# Side-chain swaps in a nanobody against a hydroxylase's reductase

The starting design is a 112-residue nanobody modelled against the reductase component of p-hydroxyphenylacetate 3-hydroxylase from Burkholderiaceae. None of these binders was made or assayed, so all structures and binding effects are predictions.

Target: MMLFEEASVNATFDASHFRHALGRFATGVTIVTTTTPDGTPIGLTANSFNSVSLSPPLVLWSINKRSRSLEVFETSGRFAINVLCADQMPLAARFASPVPDRFEGVQWRSGRGGMPLFDGCVAWFECNLTFKYEGGDHFIFVGEVVDLHHCDRVPLLYAAGAYGVPTPHPDLAIG

Starting design: EVQLVESGGGLVQAGGSLRLSCVASGISFYGRVVAWYRQPPGNERDWVATIFAQVQLYADSVKGRFTVSRDNAKNTLYLQMNSLEPEDTATYYCWDNEYQIWGQGTLVTVSS

Numbering is sequential along each chain, and residues are the binder's unless marked as the target's. In CDR1, Tyr30 lies against target His20, Ala160 and Gly161. Arg32 sits near target Arg19, which forms a salt bridge with Glu98 of CDR3. CDR2 gathers around target Tyr163, while framework Tyr37 and Trp47 cover target Pro98. Each trial alters the parent, the best design so far.

## Tyr30Ile

Q: Is binding to the target enhanced by Tyr30Ile?

A: No, predicted binding is essentially unaltered, and the parent stays. Isoleucine loses tyrosine's hydrogen bonds to the backbone of target Ala160 and Gly161 and only grazes those residues, suggesting that the bonds are dispensable.

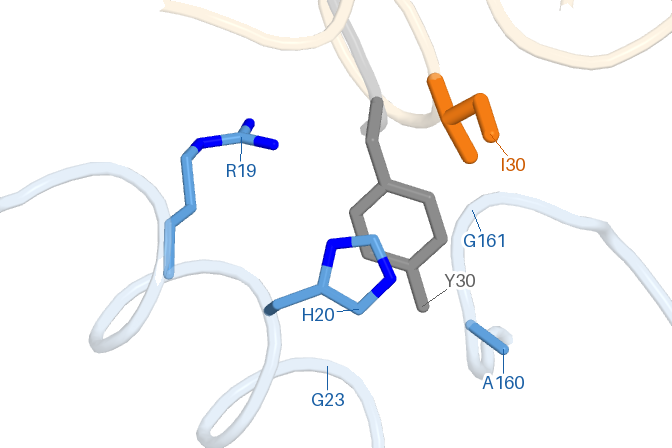
Tyr30Ile, with the old side chain gray, the new one orange, and target Arg19, His20, Ala160 and Gly161 blue. In every panel, a dashed line is a polar contact in that particular model; the description keeps to bonds found in a majority of the models.

## Ala53Ile

Q: True or false: Ala53Ile strengthens binding.

A: False; modelled binding weakens, so alanine stays. Its methyl group rests on target Tyr163. Isoleucine cannot be placed reliably, which leaves crowding as only a guess.

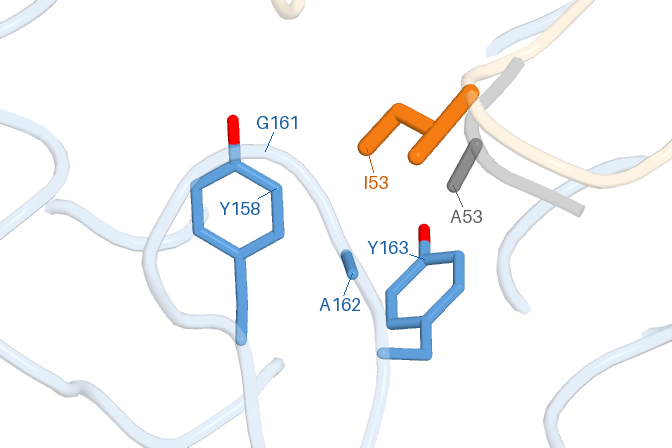
Ala53Ile with target Tyr158 and Tyr163.

## Gln100Tyr

Q: Give a verdict on Gln100Tyr: tighter, looser or the same?

A: Tighter, by prediction, and this becomes the parent. In CDR3, glutamine only brushes target Arg66, whereas tyrosine lies against it and hydrogen-bonds to its backbone. The broad ring probably offers arginine a better surface. Ser28 also gains contact with target Ser16.

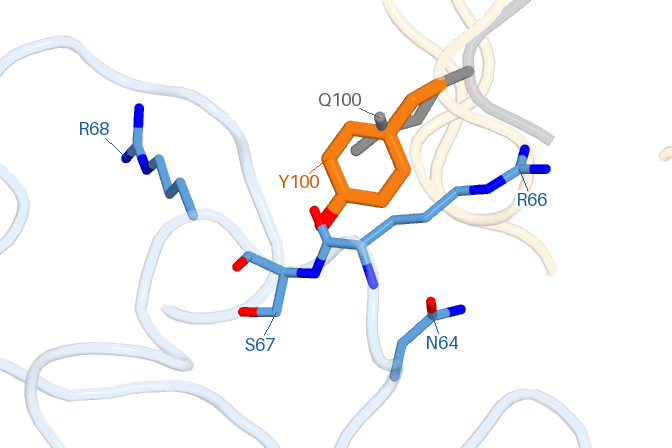
Gln100Tyr with target Asn64 and Arg66.

## Thr50Asn and Phe52Glu

Q: Would I regret ordering Thr50Asn with Phe52Glu?

A: No, computed binding improves, and both CDR2 swaps carry forward. Asn50 keeps threonine's hydrogen bond to target Ser97. Glu52 gives up phenylalanine's contact with target Tyr158 but reaches target Ala93 and hydrogen-bonds to target Tyr163. That polar partnership may help, though neither swap is tried alone.

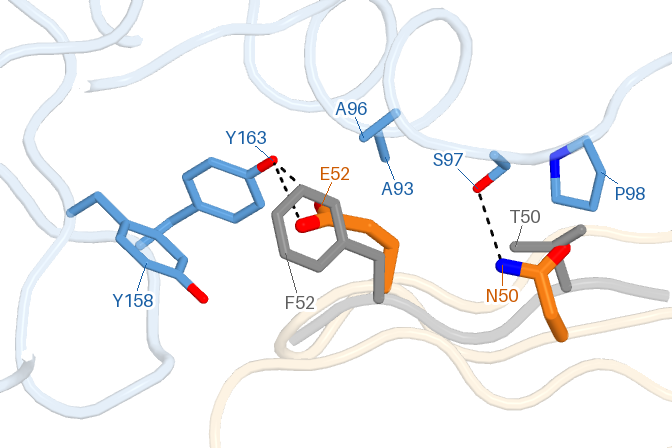
Thr50Asn and Phe52Glu with target Ser97 and Tyr163.

## Val34Met and Asn50Thr

Q: How does Val34Met with Asn50Thr compare with the parent in affinity?

A: It is predicted to fall short and is dropped. Neither residue at 34 steadily touches the target. Thr50 keeps the hydrogen bond to target Ser97, but Leu57 loses contact with target Arg94 and Ser97. The cost may be indirect and could come from either swap.

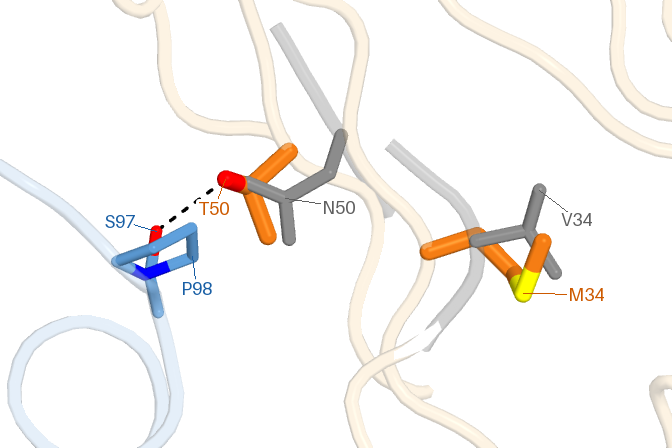
Val34Met and Asn50Thr with target Ser97 and Pro98.

## Tyr99Phe

Q: Does Tyr99Phe enhance binding?

A: No, modelled binding hardly moves, and tyrosine remains. Both residues hydrogen-bond to target Arg66 through their own backbone, so the hydroxyl appears unnecessary.

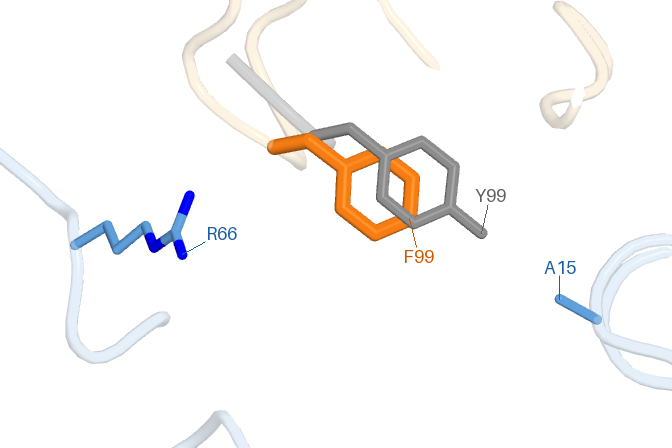
Tyr99Phe with target Ala15 and Arg66.

## Glu98Arg

Q: True or false: Glu98Arg strengthens binding.

A: False; predicted binding gets weaker, and the parent stands. The salt bridge to target Arg19 disappears, and arginine merely skims target Asn64 and His138. Losing the charge pairing is the likely cause.

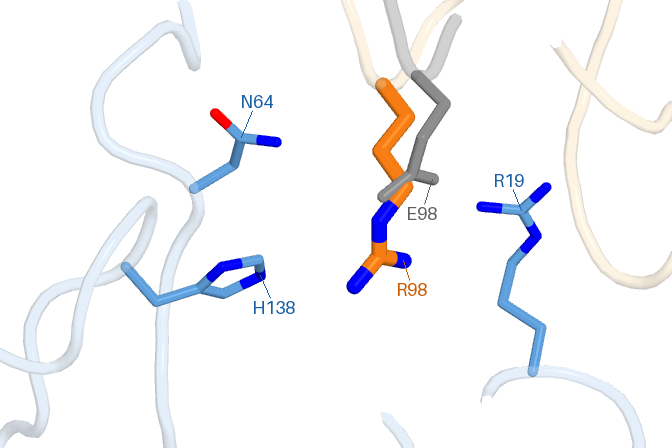
Glu98Arg with target Arg19, Asn64 and His138.

## Arg32Glu and Val33Ala

Q: Is binding tighter, looser or the same with Arg32Glu and Val33Ala?

A: Tighter, as computed, making this the new parent. Arg32 holds a positive charge beside target Arg19, whereas Glu32 forms a salt bridge with it. Ala33, like valine, makes only glancing contact around target Pro98. Turning repulsion into attraction plausibly explains the gain, but the swaps are not separated, and Trp95 also gives way to Asn97 on target Pro98.

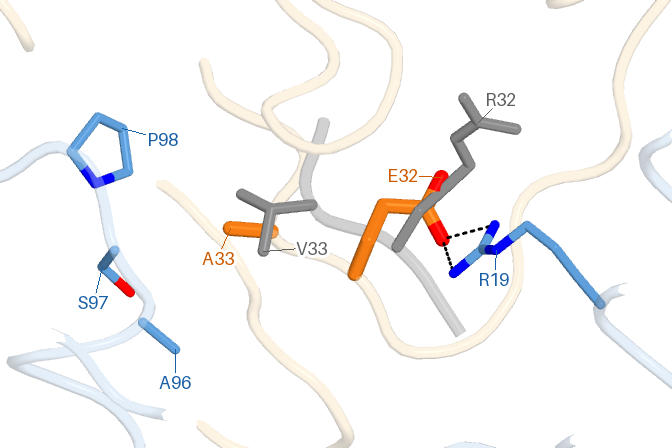
Arg32Glu and Val33Ala with target Arg19 and Pro98.

## Ala53Leu

Q: Is Ala53Leu something I'd regret ordering?

A: Probably; expected binding gets worse, so alanine stays. Leucine reaches beyond target Tyr163 to target Tyr158, Gly161 and Ala162, but Gln54's hydrogen bond shifts from the backbone of target Tyr163 to that of target Gly161. Together with Ala53Ile, this suggests there is little room for bulk.

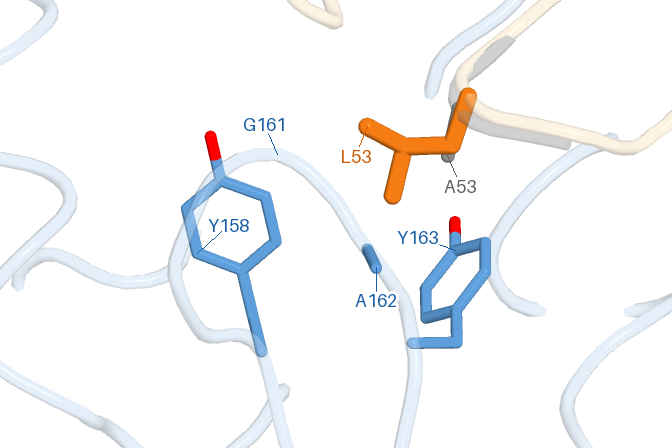
Ala53Leu with target Tyr158, Gly161, Ala162 and Tyr163.

## Ala33Met and Asn50His

Q: How does Ala33Met with Asn50His measure up to the parent?

A: Its predicted affinity falls far short, and neither swap is kept. Both larger side chains press on target Ser97 and Pro98. Asn50's hydrogen bond to target Ser97 is gone, and Trp47 loses contact with target Pro100. The added bulk may unseat this target loop.

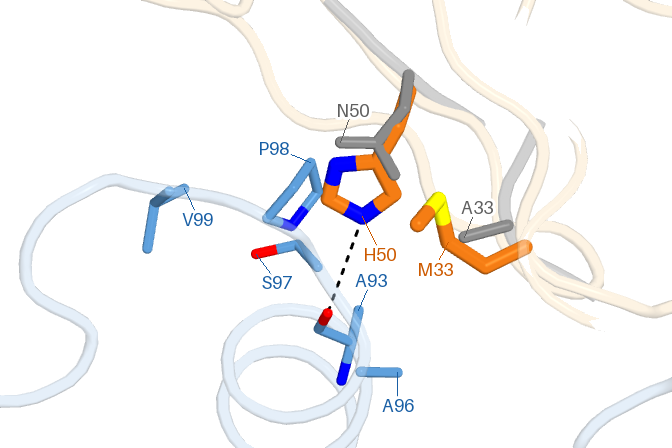
Ala33Met and Asn50His with target Ser97 and Pro98.

## Tyr30Asp and Gln54Phe

Q: Is binding enhanced by Tyr30Asp with Gln54Phe?

A: No, computed binding is greatly diminished, and the parent holds. Asp30 retains none of tyrosine's contacts with target Arg19, His20, Gly23, Ala160 and Gly161. Phe54 still meets target Ala162 but lacks glutamine's packing and hydrogen bond with target Tyr163. Either loss could matter.

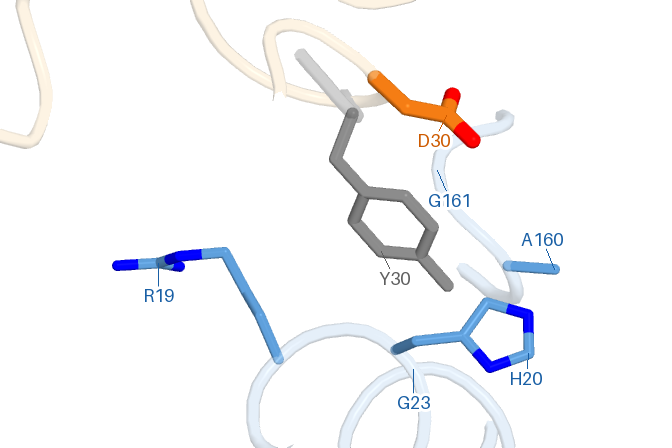
Tyr30Asp with target His20, Ala160 and Gly161.

## Tyr30Leu

Q: True or false: Tyr30Leu strengthens binding.

A: False; predicted binding is essentially unchanged, and tyrosine stays. Leucine covers the same patch except for target Gly23. As with isoleucine, a sizeable nonpolar side chain seems sufficient.

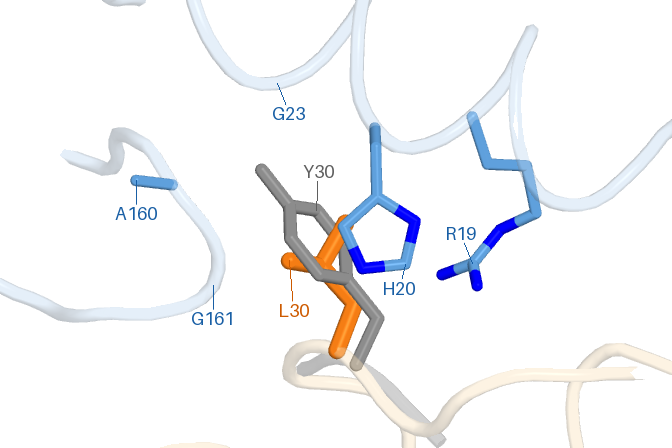
Tyr30Leu with target Arg19, His20 and Gly23.

## Glu52His and Tyr100Gln

Q: What is the verdict on Glu52His with Tyr100Gln: tighter, looser or the same?

A: Much looser, as modelled, so both are dropped. His52 preserves the hydrogen bond to target Tyr163, and its contacts reveal no obvious penalty. Gln100 still touches target Arg66 but loses target Asn64. Undoing the favorable Gln100Tyr swap probably explains at least part of the drop.

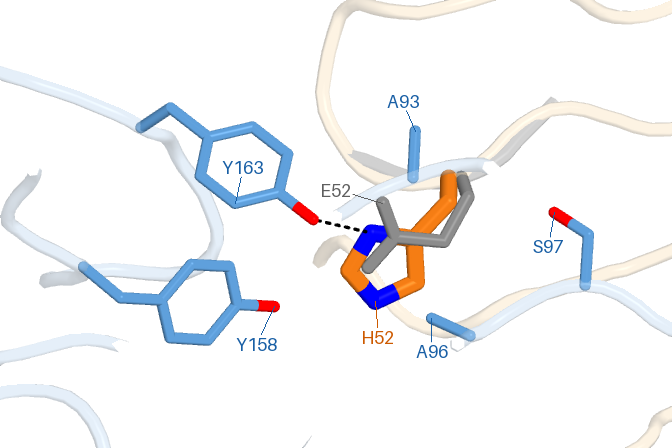
Glu52His with target Ala96, Tyr158 and Tyr163.

## Glu32Asp

Q: Would I regret ordering Glu32Asp?

A: Not really; expected binding is about the same, and glutamate remains. The shorter acid still forms the salt bridge with target Arg19, suggesting that charge matters more than reach.

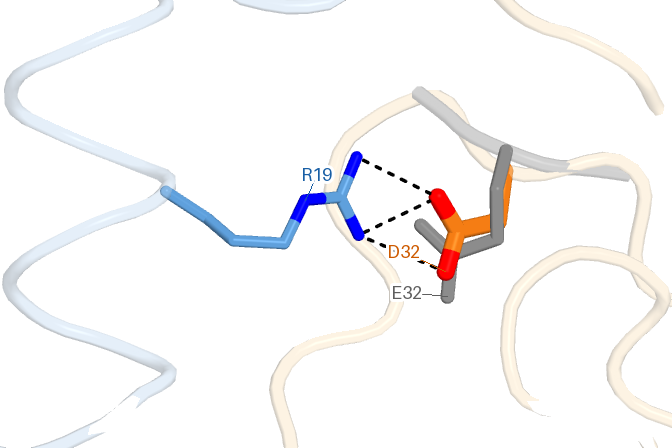
Glu32Asp with target Arg19.

## Asn97Phe

Q: How does Asn97Phe compare with the parent?

A: It trails in predicted affinity and is set aside. Both residues touch target Pro98, but phenylalanine cannot replace asparagine's hydrogen bond to the backbone of target Ala96, which may account for the decline.

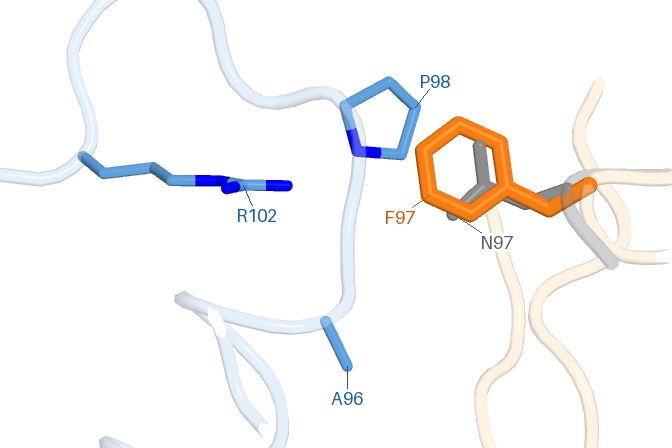
Asn97Phe with target Ala96 and Pro98.

## Ile27Arg and Tyr30Glu

Q: Do Ile27Arg and Tyr30Glu enhance binding?

A: No, modelled binding is sharply diminished, and the parent stays. Ile27 lightly touches target Ser16, whereas Arg27 brings positive charge near target Arg19. Glu30 abandons tyrosine's patch and only brushes target His20. Repulsion and lost packing may both contribute.

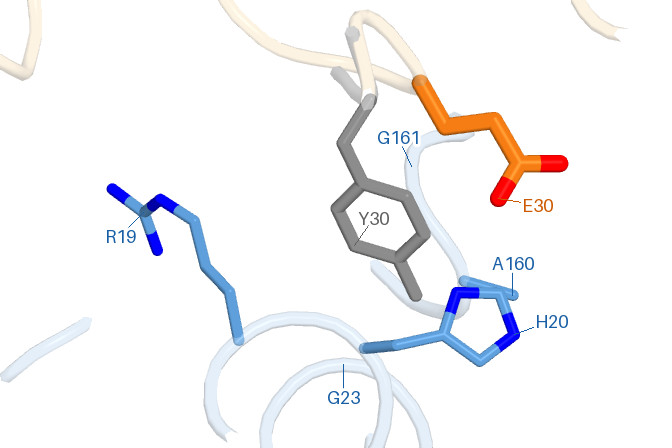
Tyr30Glu with target Arg19 and His20.

## The resulting design

The best design carries Arg32Glu, Val33Ala, Thr50Asn, Phe52Glu and Gln100Tyr. It is predicted to bind far better than the start, with a confidently modelled interface.

Final design: EVQLVESGGGLVQAGGSLRLSCVASGISFYGEAVAWYRQPPGNERDWVANIEAQVQLYADSVKGRFTVSRDNAKNTLYLQMNSLEPEDTATYYCWDNEYYIWGQGTLVTVSS

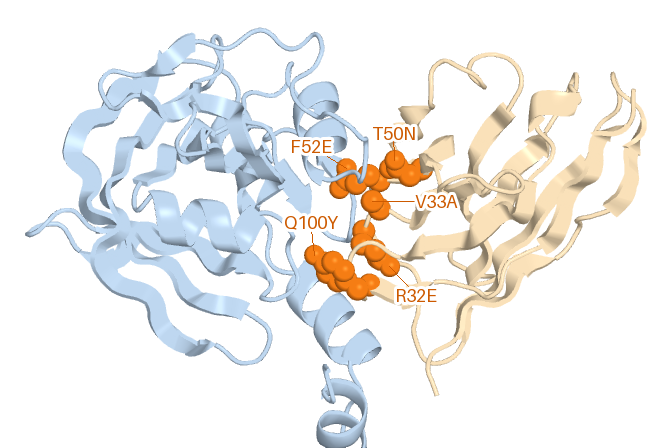
The whole final complex, with the target pale blue, the binder pale orange and the changed side chains as orange spheres.

## What this target wants

Near target Arg19, the predictions favor acids: glutamate or aspartate at binder position 32, and glutamate over arginine at 98, although Glu98's salt bridge is not a steady feature of the final design. Position 30 suits tyrosine, leucine or isoleucine, and tyrosine at 100 suits target Arg66.

Along target Ala96 to Pro100, the favored design has hydrogen-bonding asparagines at 50 and 97, a small Ala33, and packing from Tyr37 and Trp47, which are never varied. Around target Tyr163, it places Ala53 between the hydrogen-bonding Glu52 and Gln54.

The predictions disfavor bulk at 53, phenylalanine at 97 and positive charge near target Arg19. They also argue against acids at 30, phenylalanine at 54 and larger residues at 33 and 50, though that evidence comes only from paired swaps.